# Recognition of a Chloroflexota RNA methyltransferase by a nanobody

The target was an RNA methyltransferase from Chloroflexota.

Target sequence: MITSPSNPKIQYVRALARRRTRQRERRFIAEGVRLLEEALRAGTVPALVFFTGSVGTAARGRALLAELRERGVPTLRVSDAVMRAMSDTQTPQGILAVLPFPQIAPPPDPSLLLIVDGMRDPGNLGTLLRTAEAAGVQEVFLAPGTVDLYNPKVVRGAMGAHFRLPIRAQDWAEIADAASGMQVLLADVRGEQVYDGVDWRVPSALIVGGEAEGASVRARELAVTRVSIPMRGGTESLNAAVAAAIILFEAARQRRLASRGGAASSRGA

Starting nanobody, numbered sequentially along the chain: EVQLVESGGGLVQAGESLRLSCAASGSLFNFFRLGWYRQPPGKQREGVAAIRASGKIIYAESVKGRFAISKANAKNTVYLQMNSLRPEDTAVYYCKVVLESGEYWGQGTQVTVSS

Modelled complex:
Amino acid sequence: MITSPSNPKIQYVRALARRRTRQRERRFIAEGVRLLEEALRAGTVPALVFFTGSVGTAARGRALLAELRERGVPTLRVSDAVMRAMSDTQTPQGILAVLPFPQIAPPPDPSLLLIVDGMRDPGNLGTLLRTAEAAGVQEVFLAPGTVDLYNPKVVRGAMGAHFRLPIRAQDWAEIADAASGMQVLLADVRGEQVYDGVDWRVPSALIVGGEAEGASVRARELAVTRVSIPMRGGTESLNAAVAAAIILFEAARQRRLASRGGAASSRGA
Amino acid sequence: EVQLVESGGGLVQAGESLRLSCAASGSLFNFFRLGWYRQPPGKQREGVAAIRASGKIIYAESVKGRFAISKANAKNTVYLQMNSLRPEDTAVYYCKVVLESGEYWGQGTQVTVSS
């Protein structure tokens, strides 16, 4: 059992709190039984796992530890004090893993993209990523200025989306290449097109801007249309992640209905 | 208007190879996207491989390491080399080209892989 925070393995984990270390090592931290179960289910195998005795008090935690050992994952018992020293939270969940960045291939010709432009709040990004996965987004791009994908608060808030959704931090040249030939739409409170009047069944990319500055120049140049959500009364804008959720689930609705309708009808060319 | 004609399909045994060709009636020089799709029996059409304007190539996970997409600009032709074929690769294969003028599809070529 590791009882000293000065142990080199513990210091390695603590160094991964810094973005520069995560990028150099191509590794990040995830905590909790459920999140590690999601990682394993998706084929992301931890490089190293730390646990306290509290994980073994429930069947689910014991099963996770057994699976990690069966896969040959180094699994190290630590004291509660050492776990607190490594954890991003005040109430650690008793298990913590060092994970490689997931290698998730997008489909070769995706039809629904999300482009996140300069979102700085990790809570907003985490919520948005979870929502994008649920709505059927096939690839997410994080444009410059967006909070680090592997920030611990983003990882916690995304609830496993990191392991299933292709998410890439990219420059605008790469993003424009990926969106070539698609309908590119920018979420904007002053958008000229109501979001539910758009045909989301065609290959589409949605750009969502940051909380304070809105869309960057590059995002506005790439978008062909600005879309808005109609508001009642004095409400002027919604939280960026909430606005994106509303728009993405309208896209999901249209795409789901097209699939069902297509099976029942005859087709002309 | 661009017409696409696929060829090279057929019946093969598992483990064998095929090369599909897609000849375009016009220039592919300024393409946004070139790709191959397939529609397995009773299933929806799915993407197999694509080349972006940047030259970046993306494969479906199920074919990565076995299939190779390429293009020959002088011939306005897109290729799909299919190695180590499996029965689940059985499908009608379609060529797709995205240009500024629009999205164009070929008529499809049947690939059948027997076990």
């Amino acid at each position: 059992m590791i009882t000293s925070p000065s142990n080199p393995k513990i210091q390695y984990v603590r160094a991964l709190a810094r973005r520069r270390t995560r990028q150099r090592e191509r590794r990040f931290i995830a905590e909790g039984v459920r999140l590690l179960e999601e990682a394993l289910r998706a084929g992301t195998v931890p490089a190293l796992v730390f646990f306290t005795g509290s994980v073994g008090t429930a069947a689910r935690g014991r099963a996770l530890l057994a699976e990690l050992r069966e896969r040959g994952v180094p699994t190290l018992r630590v004291s509660d004090a050492v776990m607190r020293a490594m954890s991003d939270t005040q109430t650690p969940q008793g298990i913590l893993a060092v994970l490689p960045f997931p290698q998730i291939a997008p489909p070769p010709d995706p039809s629904l993209l999300l482009i996140v432009d300069g979102m700085r709040d990790p809570g907003n990004l985490g919520t948005l990523l979870r929502t994008a996965e649920a709505a059927g987004v096939q690839e997410v791009f994080l444009a410059p200025g967006t909070v680090d994908l592997y920030n611990p608060k983003v990882v916690r808030g995304a609830m496993g989306a990191h392991f299933r959704l292709p998410i890439r931090a990219q420059d605008w040249a790469e993003i424009a290449d990926a969106a070539s030939g698609m309908q590119v739409l920018l979420a904007d409170v002053r958008g000229e097109q109501v979001y539910d009047g758009v045909d989301w069944r065609v290959p589409s990319a949605l750009i969502v801007g940051g909380e304070a500055e809105g869309a960057s120049v590059r995002a506005r140049e790439l978008a062909v249309t600005r879309v808005s959500i109609p508001m009642r009364g004095g409400t002027e804008s919604l939280n960026a992640a909430v606005a994106a959720a509303i728009i993405l689930f309208e896209a999901a609705r249209q795409r789901r209905l097209a699939s069902r309708g297509g099976a029942a009808s005859s087709r002309g060319a | 208007e661009v017409q696409l004609v696929e060829s090279g399909g057929g019946l093969v045994q598992a483990g064998e190879s095929l090369r599909l060709s897609c000849a375009a009636s016009g220039s592919l020089f300024n393409f946004f996207r070139l790709g191959w799709y397939r529609q397995p029996p009773g299933k929806q059409r799915e993407g197999v491989a694509a080349i972006r304007a940047s030259g970046k190539i993306i494969y479906a996970e199920s074919v990565k390491g076995r299939f190779a997409i390429s293009k020959a600009n002088a011939k306005n032709t897109v290729y799909l080399q299919m190695n180590s074929l499996r029965p689940e690769d059985t499908a009608v294969y379609y060529c797709k080209v995205v240009l500024e003028s629009g999205e164009y599809w070929g008529q499809g070529t049947q690939v059948t892989v027997s076990s």

All structures and binding outcomes described here were computed, not measured.

## 1. K56W and K96R

The first design carried K56W and K96R and was predicted to be strongly affinity-reducing. In the parent, the starting nanobody, K56 in CDR2 formed a salt bridge with target E174 near the like-charged R168, while K96 in CDR3 paired with target D109. The design had no reliable bound structure; either the bulky, uncharged tryptophan or the larger arginine could have been responsible.

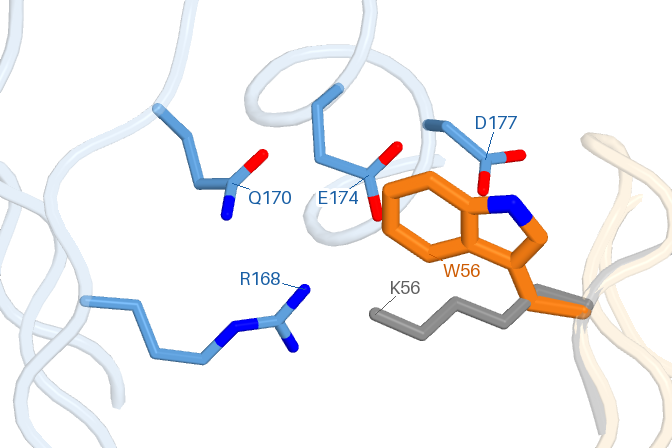
K56W overlaid on the parent's pose near target R168 and E174, with the old side chain gray, the new one orange and target residues blue. Dashes in these pictures mark polar contacts in a single prediction; the discussion ignores those that don't recur across predictions.

## 2. R33H and R52L

R33H and R52L in the binder greatly weakened predicted binding. R33 in CDR1 had bridged target D109 and the backbone of A178 and S180; R52 in CDR2 had paired with target E139 and rested against D177 and A178. No dependable complex emerged, plausibly because two positive charges were withdrawn from an acidic surface.

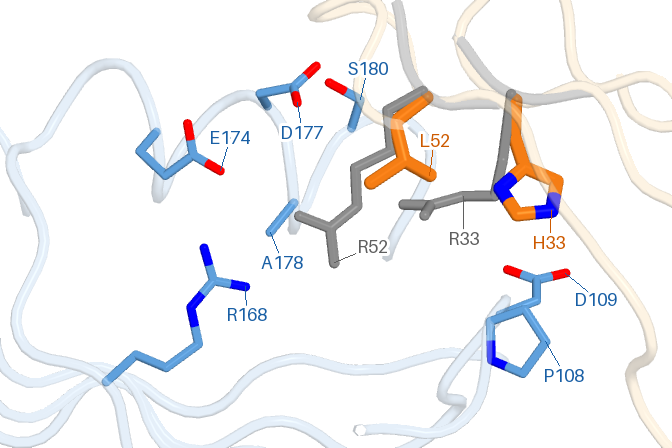
R33H and R52L overlaid on the parent's pose near target D109, D177, A178 and S180.

## 3. R52N

R52N alone was computed to be highly unfavorable, leaving the binding mode uncertain. Asparagine is polar but short and neutral, so it probably could replace neither the salt bridge to target E139 nor the contact along D177 and A178.

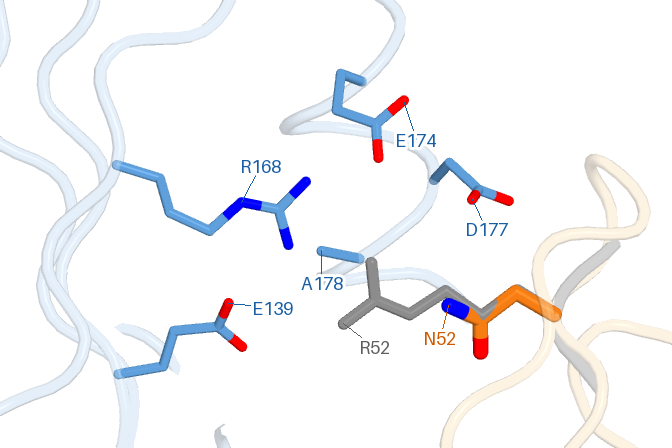
R52N overlaid on the parent's pose near target E139, D177 and A178.

## 4. F31I

The F31I design was predicted to be affinity-neutral, and the parent was kept. Neither side chain at this CDR1 position engaged the target steadily. The salt bridge between binder K56 and target E174 disappeared, suggesting that it was dispensable.

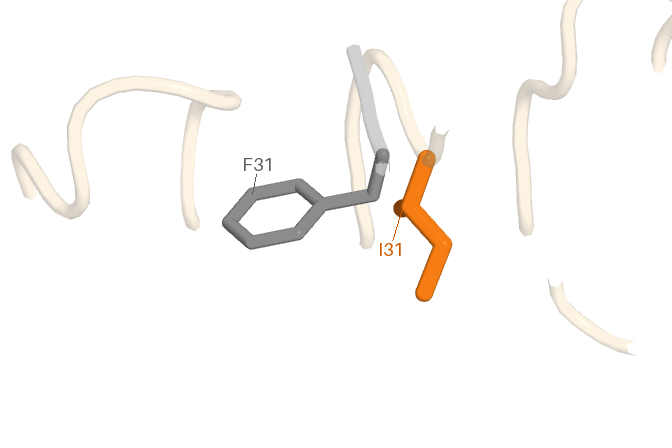
F31I, with no target residue near enough to be drawn.

## 5. R52H, I58P and Y59L

Together, R52H, I58P and Y59L sharply weakened modelled binding. In the parent's CDR2, R52 paired with target E139, I58 lay against target P108, and Y59 grazed target P106 and P108. The design could not be placed reliably. Losing the arginine may have sufficed, although proline could also have distorted the backbone.

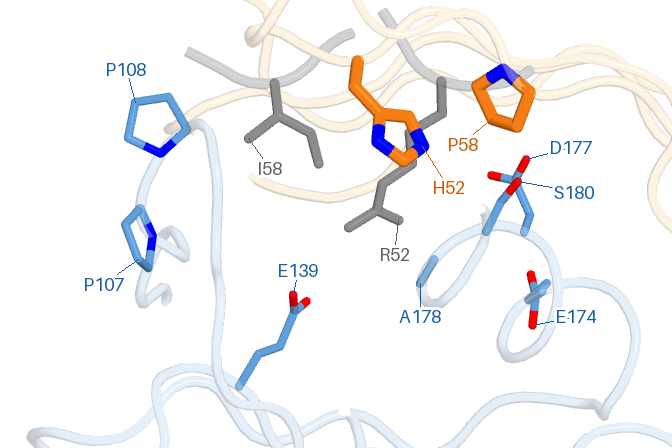
R52H and I58P with target P108, E139, D177 and A178.

## 6. F32Y and A50W

F32Y with A50W was strongly unfavorable in the prediction. F32 in CDR1 had covered target S180 and G181, and A50 in CDR2 had touched target P108. Tryptophan may have been too large for alanine's space, but without a trustworthy complex or separate edits, the tyrosine could not be cleared.

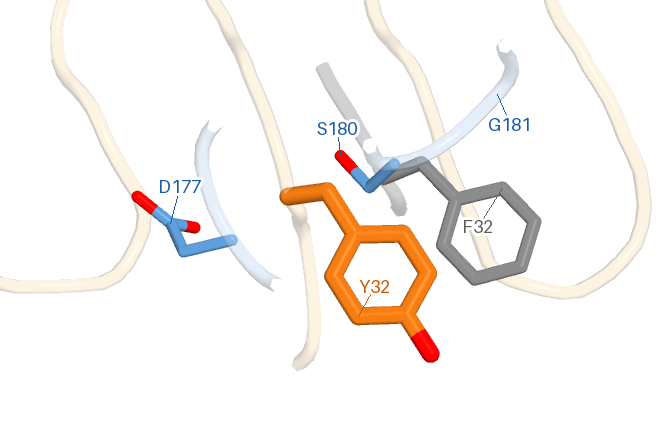
F32Y with target D177, S180 and G181.

## 7. V98M and E100S

The design with V98M and E100S, both in CDR3, was predicted to be affinity-enhancing and became the parent. V98 had only brushed target G181, whereas the longer, flexible methionine settled against both G181 and P203. Position 100 made no lasting contact before or after, and binder R33 lost its hydrogen bond to the target's S180 backbone. Added nonpolar contact was the likeliest explanation, though neither edit was tested alone.

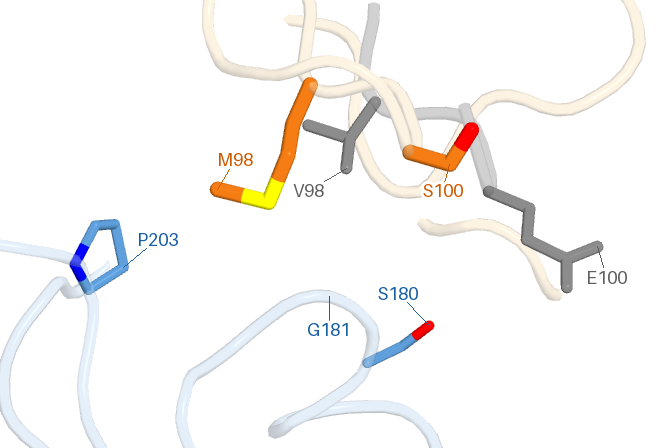
V98M and E100S with target S180, G181 and P203.

## 8. F32M

F32M in the binder weakened predicted binding and was dropped. Methionine kept the contact with target G181 but not S180, and binder M98 no longer reached target P203. A flat ring apparently covered this loop better than a flexible chain.

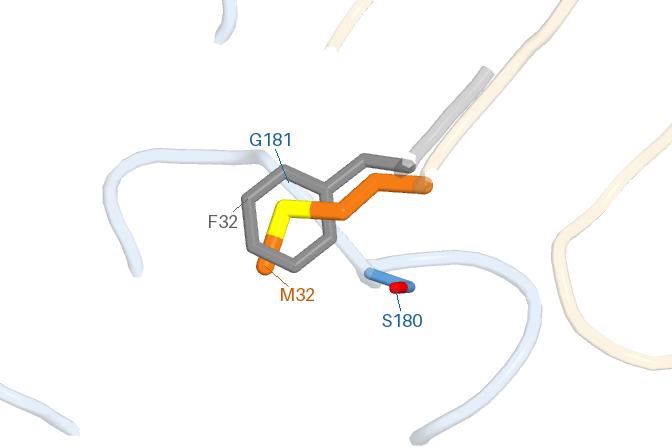
F32M with target S180 and G181.

## 9. G102N

G102N was modelled as highly unfavorable, with no well-defined complex. G102 in CDR3 had made no persistent target contact, so the contacts did not explain the loss. The loop may have needed glycine's small size or backbone freedom.

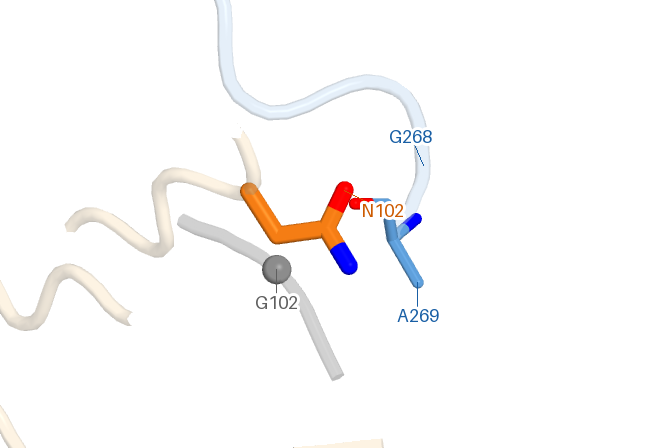
G102N overlaid on the parent's pose near target G268 and A269.

## 10. R52V, S101M and E103L

The design combining R52V, S101M and E103L was predicted to be severely affinity-reducing. R52 had lain along target D177 and A178; in CDR3, S101 had no stable partner and E103 skimmed target P203, S266 and G268. The new contacts could not be established, but design 3 pointed to the missing arginine as a likely cause.

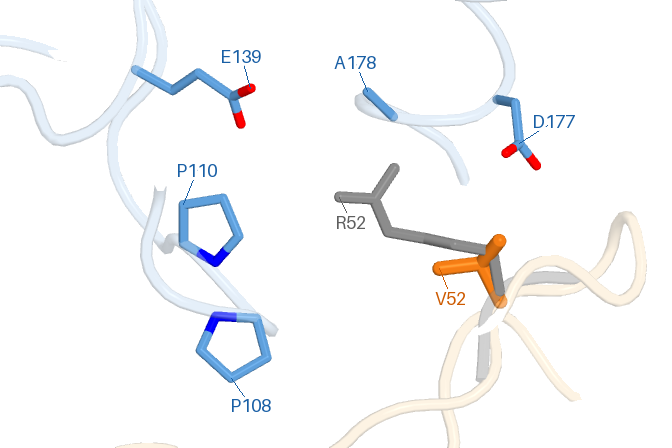
R52V overlaid on the parent's pose near target E139, D177 and A178.

## 11. I58S

I58S in the binder strengthened predicted binding and was carried forward. Serine touched target P108, as isoleucine had, while target D177 lost its packing with binder R52 and its hydrogen bond with the backbone of binder S54. These changes did not account for the gain; a smaller, polar residue may simply have fitted more easily beside the proline.

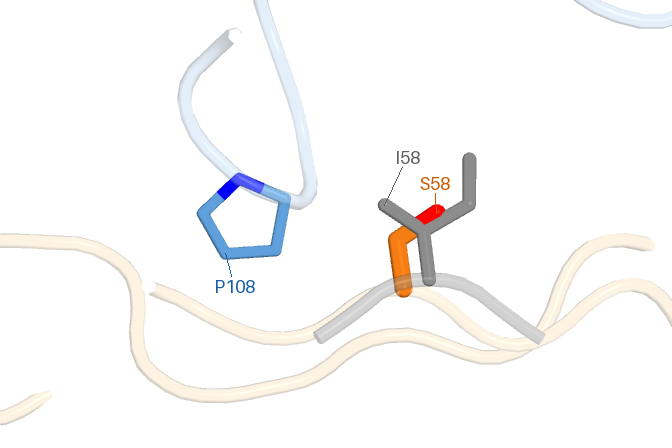
I58S with target P108.

## 12. L28I, F29S and E103I

L28I, F29S and E103I were jointly computed to be favorable, and this design became the parent. CDR1 positions 28 and 29 had no steady contact with the target in either form. E103 had by now come to rest against target P203, and isoleucine preserved that contact. A hydrocarbon side chain plausibly suited the proline ring better than a carboxylate, but the edits were not separated.

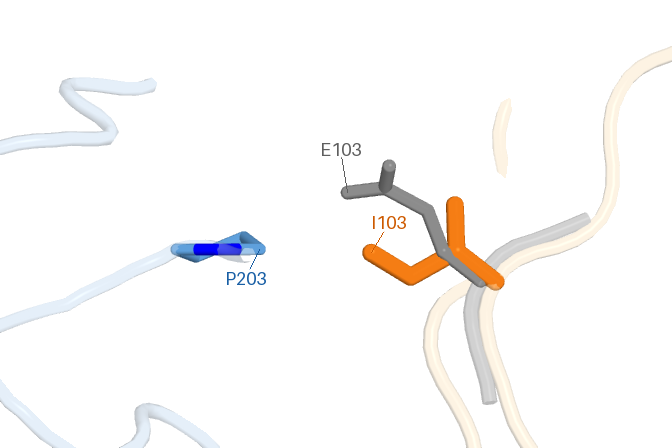
E103I with target P203.

## 13. R33K and S58F

The design with R33K and S58F was predicted to be strongly affinity-reducing and gave no credible bound arrangement. R33 had paired with target D109 while hydrogen-bonding to the backbone of A178 and, once again, S180. Lysine retained the charge but lacked the branched guanidinium group that can serve several partners. Alternatively, phenylalanine may have crowded target P108, where serine had fitted.

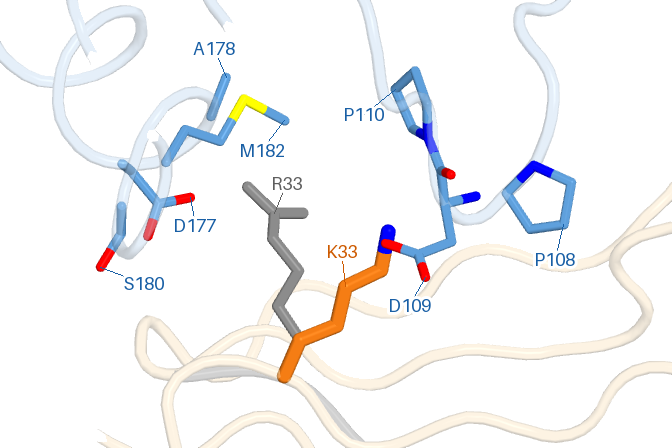
R33K overlaid on the parent's pose near target D109, A178 and S180.

## 14. A50I, R52L and I103V

A50I, R52L and I103V greatly weakened modelled binding. In the parent, A50 abutted target D109, R52 formed a salt bridge with target D177 and touched A178, and I103 met target P203. The design's placement was unresolved. Arginine loss was again suspect, perhaps compounded by nonpolar bulk beside the charged D109.

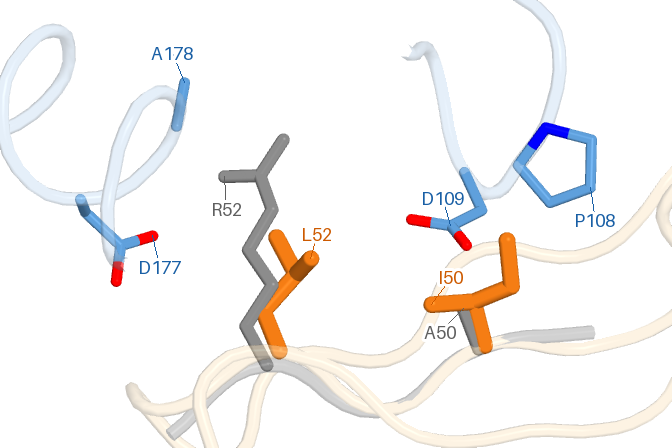
R52L and A50I overlaid on the parent's pose near target P108, D109, D177 and A178.

## 15. S29A and F32H

S29A with F32H had essentially no predicted effect, so the parent stayed. Position 29 still lacked a regular partner. Histidine preserved the ring's contacts with target S180 and G181 and added hydrogen bonds to S180 and the G181 backbone, while binder S54 regained its backbone bond to target D177. The new bonds may only have repaid the cost of removing water from polar groups.

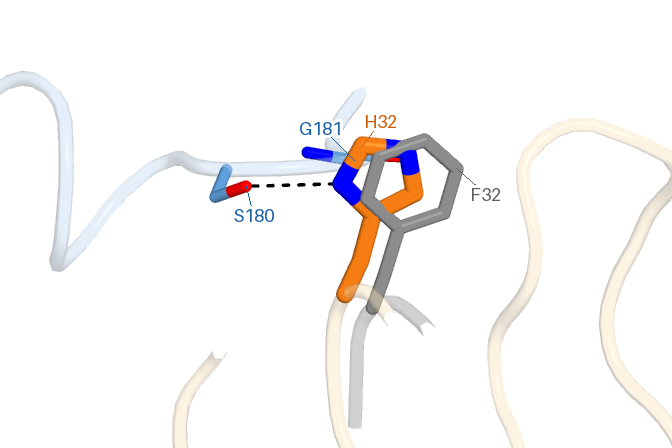
F32H with target S180 and G181.

## 16. F32M and R52H

The design with F32M and R52H was predicted to be sharply affinity-reducing, and its bound structure was unreliable. It removed both the ring over target S180 and G181 and the arginine paired with target D177, for which a shorter, mostly neutral histidine was probably a poor substitute. Designs 3 and 8 suggested that both edits contributed.

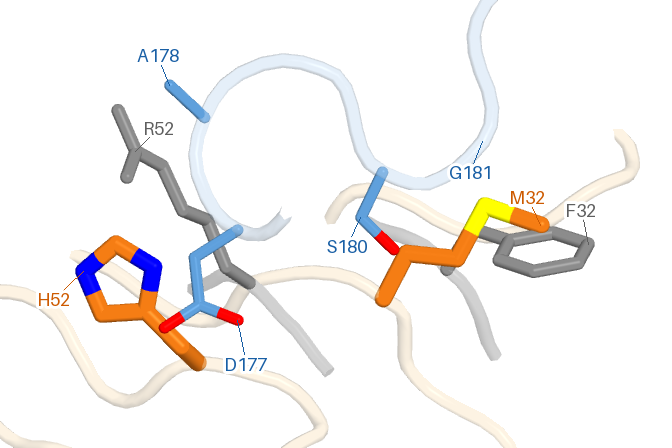
R52H and F32M with target D177, A178, S180 and G181.

## What the target asked of a binder

Design 12 was the best overall, predicted to bind far better than the start and with a confidently modelled interface. It carried L28I, F29S, I58S, V98M, E100S and E103I.

Final sequence: EVQLVESGGGLVQAGESLRLSCAASGSISNFFRLGWYRQPPGKQREGVAAIRASGKISYAESVKGRFAISKANAKNTVYLQMNSLRPEDTAVYYCKVMLSSGIYWGQGTQVTVSS

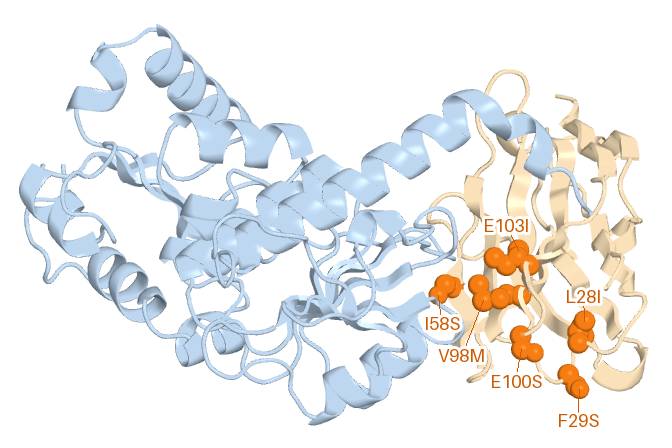
The final complex, with the target pale blue, the binder pale orange and side chains that differ from the start as orange spheres.

The predictions favored positive charges facing the target's acidic residues. Binder R33 and K96 paired with target D109, supported by a hydrogen bond from framework Y37, while binder R52 and S54 engaged D177 on a target helix. The evidence was firmest for arginine at 52, since every design lacking it fared far worse; R33 and K96 were changed only alongside other edits.

Around this polar core, the predictions favored a ring at binder position 32 over target S180 and G181, and a small serine at 58 beside target P108. Nonpolar side chains at 98 and 103, against target P203, each arrived in an improved combination.

They disfavored replacing R52, exchanging the ring at 32 for methionine, substituting asparagine for G102 and, less certainly, enlarging A50. Extra hydrogen bonds at position 32 brought no evident gain in predicted affinity.